# Editing a nanobody against a ribonuclease P protein

The starting design is a 113-residue nanobody that sits against the ribonuclease P protein component from Candidatus Yanofskybacteria. Every structure and binding change here comes from a computational model, not from observation.

Target sequence: MALSKQYRLKKDREFKSVFKNGKAFEANFLFIRIKPNGLKVSRFGIAAPSKIFKKAAARNAVKRTVTEALMADMDRIMPGYDVVVGFRKPPVEGSLIKNELLGILKKTKLI

Starting nanobody: DVQLVESGGGLVQPGGSLRLSCAASESIFRLYPMAWYRQGPGEQRELVAVINPAGLTAYADSVKGRFTISRDNAKNMVYLLMSNLRPEDTAVYYCNRIYREPWGQGTQVTVSS

Computed backbone of the complex, before any changes:
């Protein structure tokens, strides 16, 4: 399952801009980078590097889990930000992804 | 299913001020970001200001520094204090939580000399 088109960082330059200019927050296996976007809908990109997730199926599975968690709470997430959700290391279990994502969103006051 | 009732609009001269109020019929709205939108004649509805449960606010560039959104969760109220009003602020103003389809009647703000 992919994010609806309006909530996606679609272009490589937009993704890179959030990495370069966004404020960074780290948790155990996730990080986020946050950049204001002028009170537009919030848009999300997901970084699941192949050096961390060597099989494409594993990369797609973790991206899908992050996507589902974001969509489930989209109406609670503060609009106006471009956000990259990334993995620093593989999670011990895929079931931990949603709770860690919610925790970092709360820490940053986006929820 | 839940009603949001906007009020406080009126006719005001340029440079004037108004405070809009938004009454929510249920306390569940205190769990969500709440927003003011506006729609001018022949225009699309645009997001003007938003405040979330943690108190974080954000504003459209066109109103930044002039408008202040606030909320009173005990009363299920959201407010928009508008200062230094200009003719281009003329619109029907609506409050809602983000991404919600049902809209109230709105409240008309007219800024005219």
């Amino acid at each position: 399952m992919a994010l609806s088109k309006q909530y996606r960082l679609k272009k490589d330059r937009e993704f890179k801009s959030v990495f370069k200019n966004g404020k960074a927050f780290e948790a155990n296996f996730l990080f986020i980078r946050i950049k204001p976007n002028g009170l537009k809908v919030s848009r999300f990109g997901i970084a699941a590097p192949s050096k961390i997730f060597k099989k494409a199926a594993a990369r797609n599975a973790v991206k899908r889990t992050v996507t589902e968690a974001l969509m489930a709470d989209m109406d609670r997430i503060m609009p106006g930000y471009d956000v990259v959700v990334g993995f620093r290391k593989p999670p011990v279990e895929g079931s931990l992804i949603k709770n860690e994502l919610l925790g970092i969103l709360k820490k940053t006051k986006l929820i | 299913d839940v009603q949001l009732v906007e009020s406080g609009g009126g006719l005001v001269q340029p440079g004037g001020s108004l405070r809009l109020s938004c009454a929510a019929s249920e306390s569940i709205f205190r769990l969500y970001p709440m927003a003011w939108y506006r729609q001018g004649p022949g225009e699309q509805r645009e997001l003007v200001a938003v405040i979330n449960p943690a108190g974080l606010t954000a504003y459209a560039d066109s109103v930044k520094g002039r408008f202040t959104i606030s909320r009173d969760n005990a009363k299920n109220m959201v407010y928009l204090l508008m200062s230094n009003l200009r003719p281009e602020d003329t619109a029907v103003y609506y409050c809602n939580r983000i991404y919600r389809e049902p809209w109230g009647q709105g409240t008309q703000v007219t800024v005219s000399s």

Numbering is sequential along each chain and follows no antibody scheme. Edits are always to the nanobody.

The nanobody's three binding loops gather around target residues 75 to 79. In CDR1, Tyr32 lies against the target's helical Asp75 and Arg76, with Pro33 also at Arg76. In CDR2, Val50, Asn52 and Leu56 surround target Met78, and Asn52 hydrogen-bonds to the backbone of target Lys109. In CDR3, Arg97 forms a salt bridge with target Asp75, beside further contacts from Ile98 and Tyr99. Framework Leu47 reaches target Leu39.

Each variant is built on, and compared with, the current lead, which at first is this design.

## 1. What does Tyr32→Phe + Tyr99→Val do?

Tyr32 rests on target Asp75 and Arg76, while Tyr99 touches target Tyr7, Val41, Met74 and Asp75.

Prediction: The pair is predicted to impair binding greatly, and the model cannot place the nanobody reliably. Tyr32's hydroxyl may suit its charged neighbours, but the two edits cannot be separated.

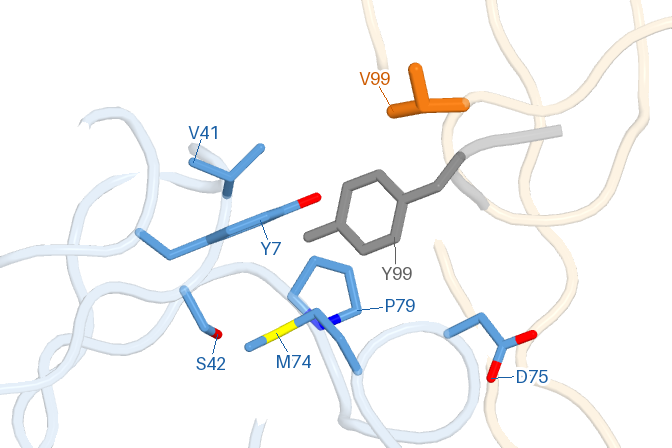
Tyr99→Val near target Tyr7, Val41, Met74 and Asp75, with the old side chain gray, the new one orange and target residues blue. Here and below, any dashes link polar atoms that lie close in one sampled model; some don't hold up in repeat predictions, and the text doesn't count them.

## 2. How does Pro33→Asp + Thr57→Trp + Ala58→Val fare?

Pro33 meets target Arg76. Thr57 only grazes target Met78, and Ala58 grazes both Met78 and Leu39.

Prediction: These edits are predicted to impair binding severely, leaving no dependable placement. Aspartate could in principle pair with Arg76, but losing proline's rigid ring may unsettle CDR1.

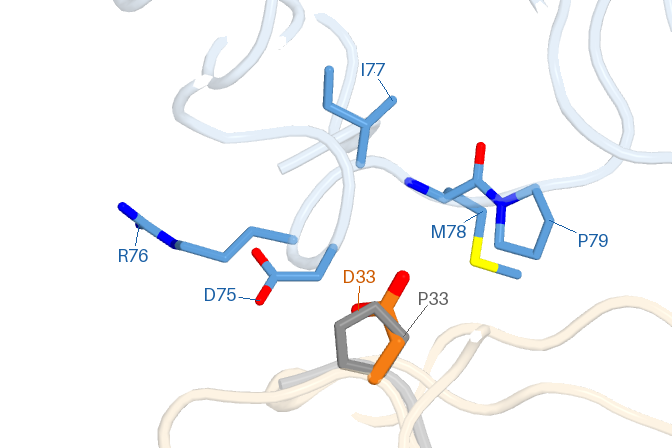
Pro33→Asp, overlaid on the earlier pose, near target Asp75, Arg76 and Pro79.

## 3. What follows from Leu56→Met + Arg97→Thr?

Leu56 leans on target Met78, and Arg97 pairs with target Asp75.

Prediction: Binding is predicted to be heavily impaired, with the docking uncertain. Methionine stays hydrophobic, whereas threonine is short and uncharged, so the missing salt bridge is the likelier suspect.

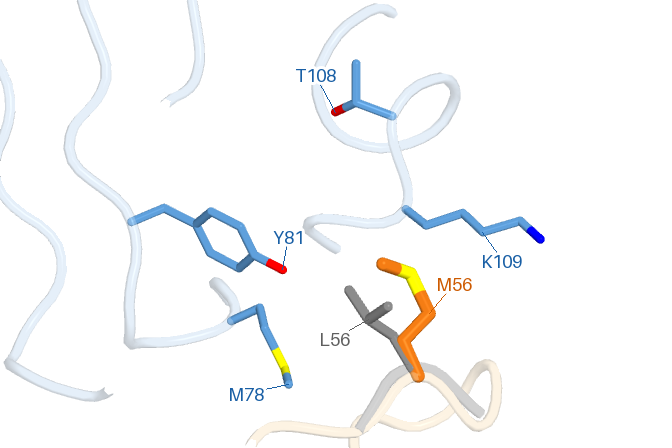
Leu56→Met, overlaid on the earlier pose, near target Met78, Tyr81 and Lys109.

## 4. What about Asn52→Tyr + Tyr59→Leu + Tyr99→Met?

Asn52 touches target Met78 and bonds to the Lys109 backbone. Tyr59 brushes target Leu39, and Tyr99 contacts target Tyr7, Val41, Met74 and Asp75.

Prediction: The trio is predicted to impair binding sharply, and no clear arrangement emerges. A bulky ring at 52 probably cannot reproduce asparagine's close hydrogen bond, though the other edits may contribute.

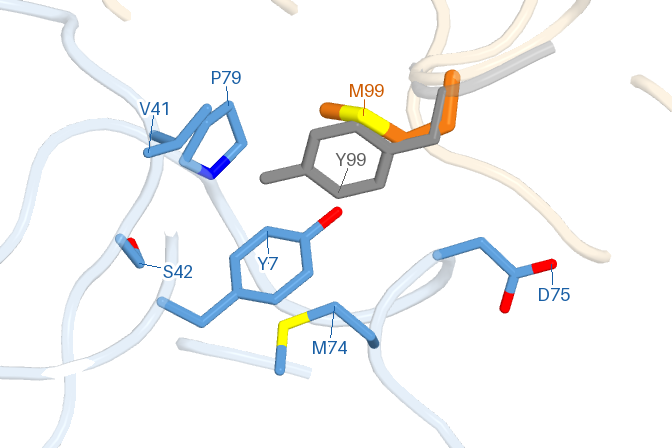
Tyr99→Met, overlaid on the earlier pose, near target Tyr7, Val41 and Met74.

## 5. Where does Tyr32→Asn + Pro33→Lys + Ala58→Val lead?

Tyr32 and Pro33 together cover target Asp75 and Arg76. Ala58 lightly touches target Leu39 and Met78.

Prediction: The edits are predicted to impair binding greatly, with no trustworthy complex. CDR1 gives up both rings and gains a positive charge near target Arg76, either of which could hurt.

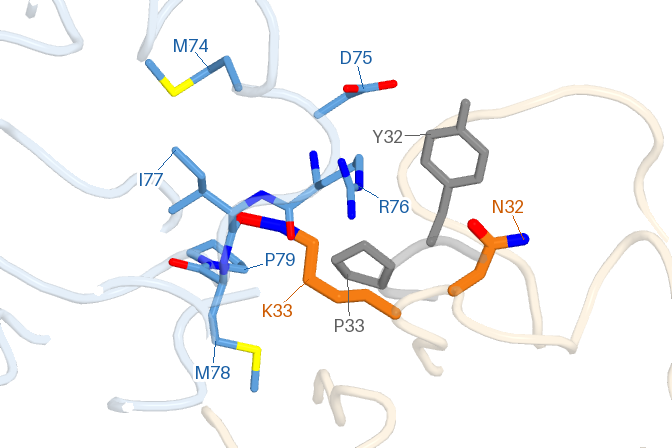
Pro33→Lys and Tyr32→Asn near target Asp75, Arg76 and Pro79.

## 6. What is the effect of Arg97→Ile + Tyr99→Phe?

Arg97 supplies the salt bridge to target Asp75, which Tyr99 also touches, along with Tyr7, Val41 and Met74.

Prediction: This pairing is predicted to impair binding badly, and the position is unresolved. Phenylalanine keeps the ring, but isoleucine offers a carboxylate nothing, which again suggests position 97.

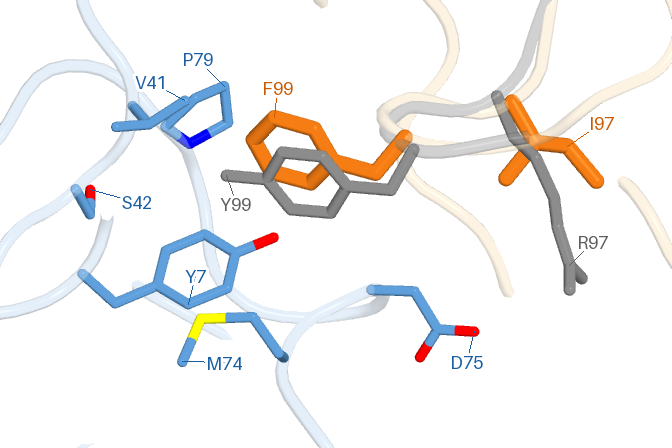
Tyr99→Phe and Arg97→Ile, overlaid on the earlier pose, near target Tyr7, Met74 and Asp75.

## 7. How does Met34→Leu + Ile98→Val fare?

Met34 makes no lasting contact with the target. Ile98 sits against target Asp75 and Pro79.

Prediction: The change is predicted to improve binding, and this variant becomes the current lead. Val98 keeps Pro79 but leaves Asp75, and the nanobody's Pro33 now reaches Pro79 too. The smaller side chain may let the loops settle around that proline. Leu34 stays off the interface but could help indirectly.

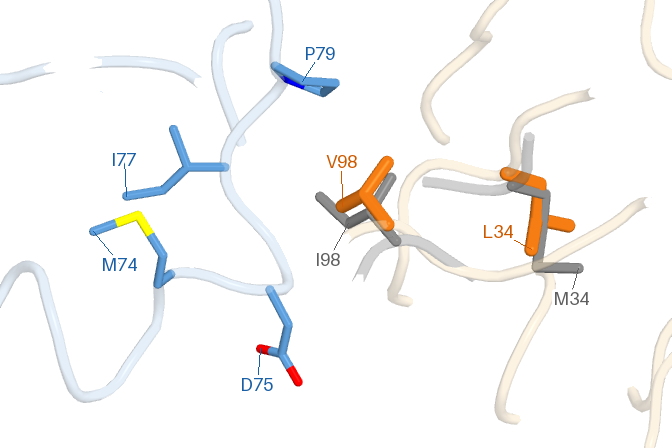
Ile98→Val and Met34→Leu, with target Met74, Asp75 and Pro79.

## 8. What does Phe29→Tyr + Ala58→Leu do?

Phe29 has no steady partner on the target, and Ala58 just skims target Leu39 and Met78.

Prediction: These edits are predicted to improve binding, so both join the current lead. Leu58 reaches target Pro79, plausibly adding hydrophobic contact that alanine is too short to make, while Tyr29 remains away from the target.

Other contacts shift too. Leu47 trades target Leu39 for Lys40, Leu56 gains target Lys109, Val98 meets target Asp75, and Pro33 lets go of target Pro79.

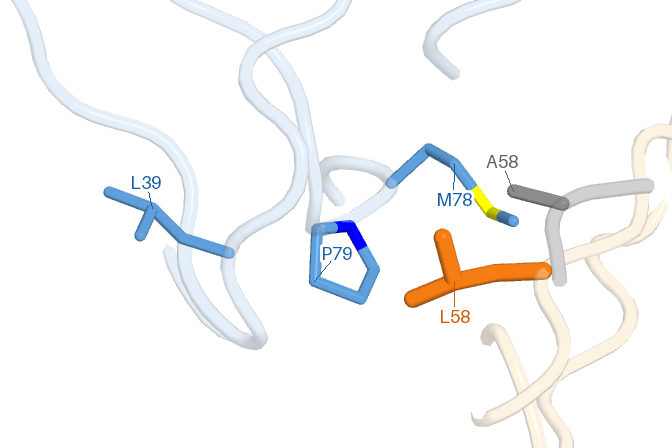
Ala58→Leu near target Leu39, Met78 and Pro79.

## 9. What comes of Leu58→Phe + Arg97→Gly?

Leu58 lies on target Pro79, and Arg97 bridges to target Asp75.

Prediction: The combination is predicted to impair binding. Phe58 meets target Leu39 instead of Pro79, Gly97 makes no steady contact, and Val98 loses Asp75. The nanobody can still be placed without Arg97, though losing its charge probably contributes to the decline.

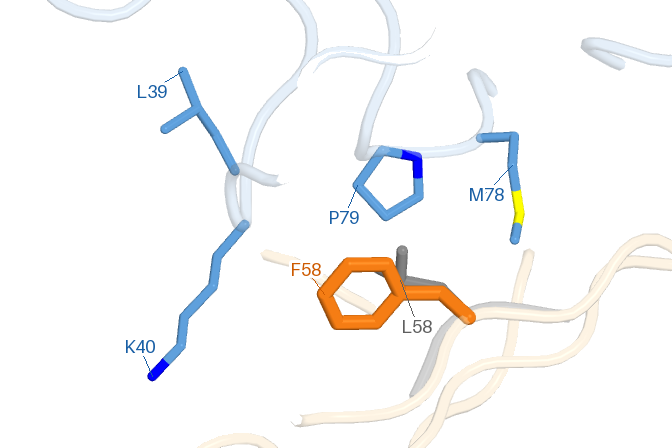
Leu58→Phe near target Leu39, Lys40 and Pro79.

## 10. What about Asn52→Phe + Arg97→Asn?

Asn52 contacts target Met78 and the Lys109 backbone, while Arg97 pairs with target Asp75.

Prediction: Binding is predicted to be severely impaired, with no settled placement. Phenylalanine's side chain cannot hydrogen-bond and asparagine cannot form a salt bridge, so polar anchors in two loops probably go at once.

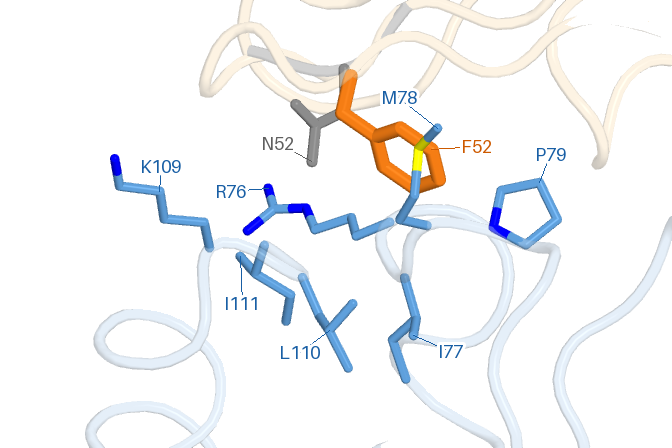
Asn52→Phe, overlaid on the earlier pose, near target Met78, Lys109 and Leu110.

## 11. What follows from Leu31→Trp + Asn52→Val + Leu58→Trp?

Leu31 brushes target Arg76, Asn52 links target Met78 and Lys109, and Leu58 touches target Pro79.

Prediction: The set is predicted to impair binding greatly, and the model is unsure where the nanobody goes. Valine is close to asparagine in size but lacks its hydrogen-bonding amide. The tryptophans may also crowd the interface.

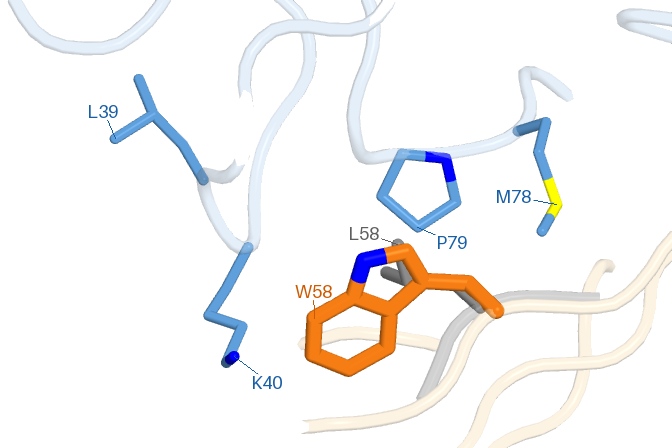
Leu58→Trp, overlaid on the earlier pose, near target Leu39, Met78 and Pro79.

## 12. How does Pro33→Tyr + Ala54→Trp + Leu56→Ile fare?

Pro33 touches target Arg76. Ala54 and Leu56 both meet target Lys109, and Leu56 also meets Met78.

Prediction: These edits are predicted to impair binding heavily, leaving the docking in doubt. Large aromatics replace compact residues already touching the target, so crowding is a reasonable guess.

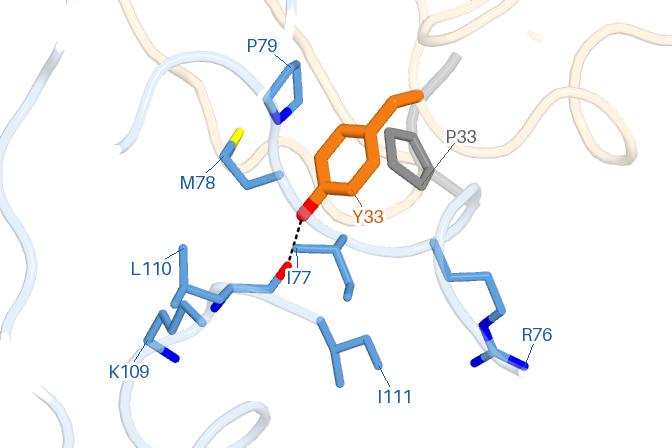
Pro33→Tyr near target Arg76, Met78 and Pro79.

## 13. What does Pro33→Glu + Arg97→Asp + Tyr99→Phe do?

Pro33 lies by target Arg76 and Arg97 by target Asp75. In the current lead, Tyr99 touches target Tyr7 and Met74.

Prediction: The trio is predicted to impair binding sharply, without a reliable complex. Aspartate at 97 would turn attraction to Asp75 into repulsion, and CDR1 again loses its proline.

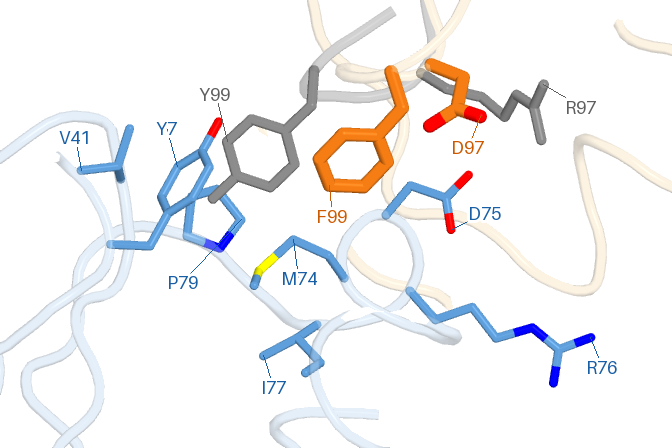
Tyr99→Phe and Arg97→Asp, overlaid on the earlier pose, near target Tyr7, Asp75 and Arg76.

## 14. Where does Val98→Glu + Tyr99→Leu lead?

Val98 contacts target Asp75 and Pro79, and Tyr99 contacts target Tyr7 and Met74.

Prediction: The pair is predicted to impair binding. Glu98 leaves Pro79 and only skims target Tyr7, Val41, Met74 and Asp75, while Leu99 moves to target Lys40. Elsewhere, Pro33 gains target Pro79, Leu58 gains target Gly80, and Arg45 makes a backbone hydrogen bond with Lys40. These additions apparently cannot offset replacing a hydrophobic contact with an acid near Asp75.

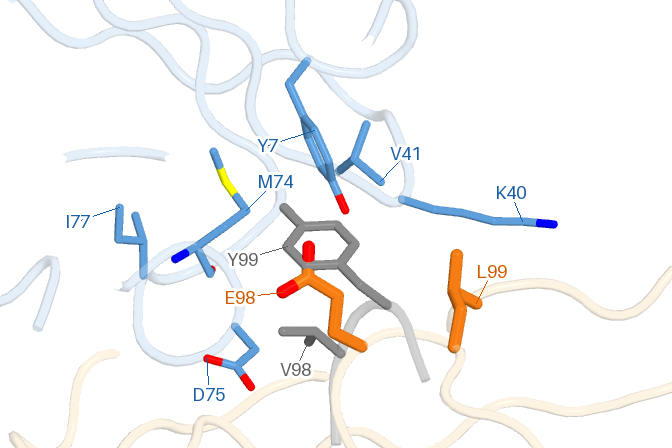
Tyr99→Leu and Val98→Glu, with the old nanobody overlaid on the new pose, near target Tyr7, Lys40 and Asp75.

## 15. What comes of Tyr32→Asn + Pro33→Phe + Arg100→Tyr?

Tyr32 and Pro33 face target Arg76, with Tyr32 also on Asp75. In the current lead, Arg100 forms its own salt bridge with Asp75.

Prediction: Binding is predicted to be greatly impaired, and the placement is unclear. Reshaping CDR1 while removing a positive charge likely weakens the hold on this helix from both sides.

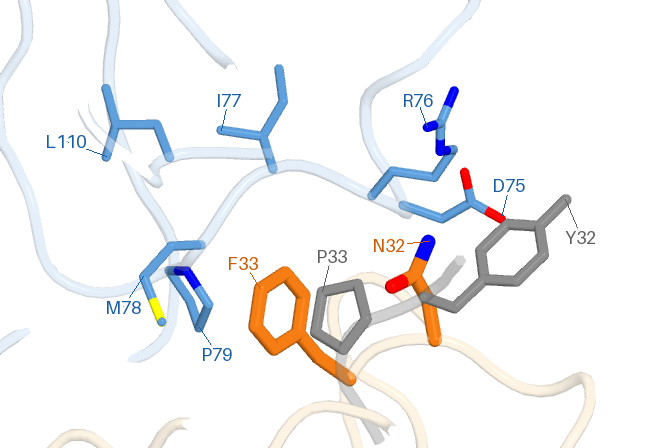
Pro33→Phe and Tyr32→Asn near target Asp75, Arg76 and Pro79.

## 16. What is the effect of Asn52→Trp + Ala54→Val?

Asn52 and Ala54 both meet target Lys109, and Asn52 also touches Met78.

Prediction: The edits are predicted to impair binding severely, with no convincing arrangement. Both add bulk where CDR2 approaches the target backbone, probably at the cost of asparagine's hydrogen bond.

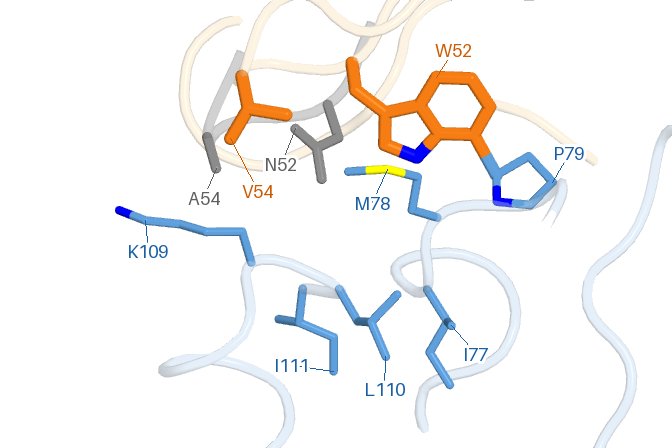
Asn52→Trp and Ala54→Val near target Met78, Lys109 and Leu110.

## 17. What about Leu31→Thr + Val50→Ile + Tyr99→Asp?

Leu31 grazes target Arg76, Val50 rests on target Met78 and Pro79, and Tyr99 touches target Tyr7 and Met74.

Prediction: Together these are predicted to improve binding, and all three enter the current lead. Thr31 makes fuller contact with Arg76, and Ile50 keeps Met78 and Pro79, perhaps filling that hydrophobic space better. Pro33 regains target Pro79 and Leu56 adds target Leu110, while Val98 loses target Asp75.

Asp99 makes no steady contact, so the tyrosine's contacts are dispensable here. No single edit can be given the credit.

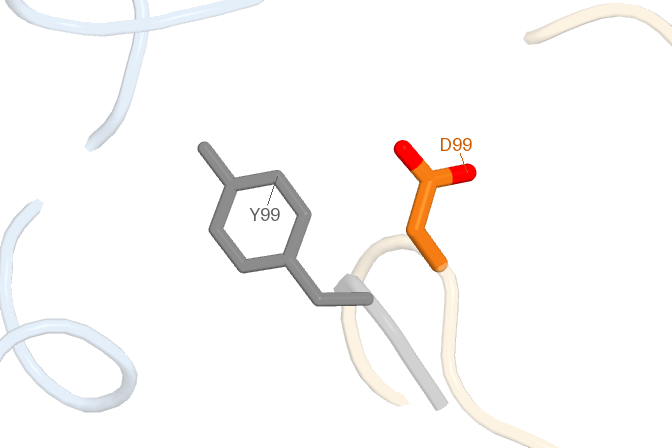
Tyr99→Asp, with the old nanobody overlaid on the new pose and no target residue close enough to draw.

## 18. What does Tyr32→Asp + Pro33→Ile do?

Tyr32 covers target Asp75 and Arg76, and Pro33 spans target Arg76 and Pro79.

Prediction: This pair is predicted to impair binding greatly. Asp32 forms a salt bridge with Arg76, but Ile33 keeps only Arg76. Thr31 loses that arginine, Leu47 loses target Lys40, and Ile50 loses target Pro79. The new charge pair seems a poor trade for the broader fit of tyrosine and proline.

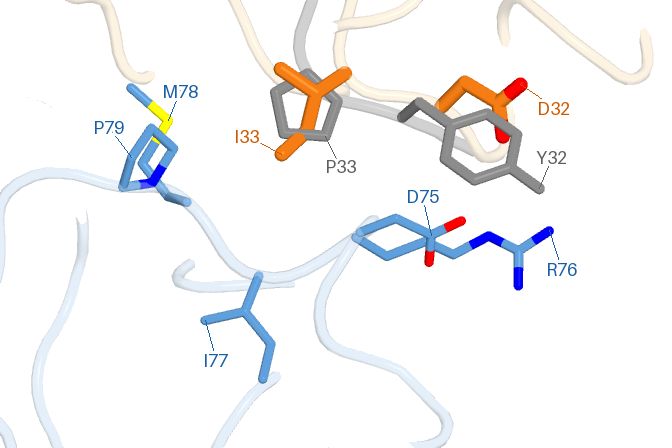
Pro33→Ile and Tyr32→Asp near target Asp75, Arg76 and Pro79.

## 19. How does Tyr32→Met + Leu56→Arg fare?

Tyr32 lies on target Asp75 and Arg76. Leu56 now nestles among target Met78, Tyr81, Lys109 and Leu110.

Prediction: The variant is predicted to impair binding. Met32 only brushes Asp75. Arg56 keeps Met78, Tyr81 and Lys109, hydrogen-bonding to Tyr81 and to the backbones of target Thr108 and Lys109, but it loses Leu110. The lost packing may outweigh those bonds, although arginine alone is untested.

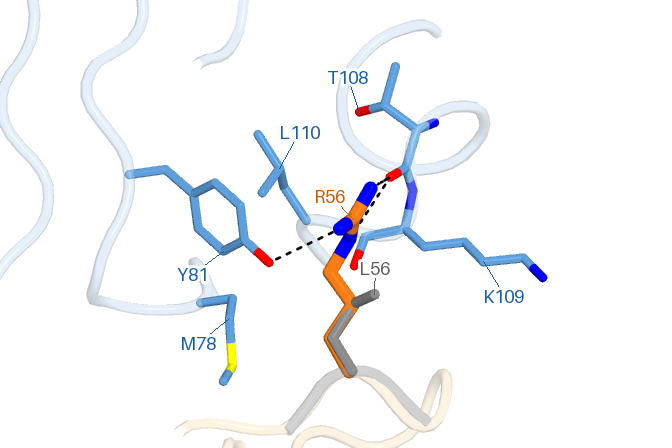
Leu56→Arg near target Met78, Tyr81, Thr108, Lys109 and Leu110.

## The final design

Variant 17 is the best overall, carrying Phe29→Tyr + Leu31→Thr + Met34→Leu + Val50→Ile + Ala58→Leu + Ile98→Val + Tyr99→Asp. It is predicted to improve binding greatly over the start, and the model is confident in its interface.

Final nanobody: DVQLVESGGGLVQPGGSLRLSCAASESIYRTYPLAWYRQGPGEQRELVAIINPAGLTLYADSVKGRFTISRDNAKNMVYLLMSNLRPEDTAVYYCNRVDREPWGQGTQVTVSS

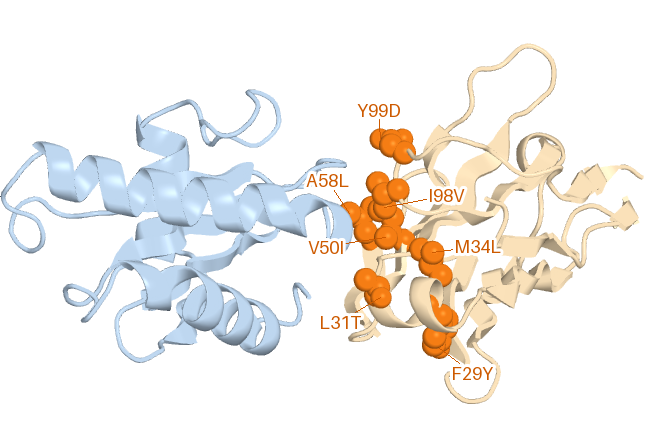
The final complex, with the target pale blue, the nanobody pale orange and side chains that differ from the start as orange spheres.

## What this target wants

Every variant combines edits, so the preferences at individual positions are inferences.

At the target's helical Asp75 and Arg76, the predictions favor a positively charged Arg97 opposite the aspartate, Tyr32's broad ring across both residues, and the compact Pro33 and Thr31 beside the arginine.

Around the target's Met78 and Pro79 loop, they favor modest aliphatic side chains: Ile50, Val98 and Leu56, which extends to target Tyr81, Lys109 and Leu110. Framework Leu47 adds contact with target Lys40. Leucine is also the best-faring choice at 58, although it is not among the final design's main contacts. Near target Lys109, the predictions favor a small Ala54 and Asn52's hydrogen bond to the backbone.

The predictions argue against replacing Tyr32, Pro33, Asn52 or Arg97, since every variant that does so fares worse. They also disfavor large aromatics in CDR2, acids at 97 or 98 near target Asp75, and new polar bonds gained at the expense of existing packing. Position 99 need not touch the target at all.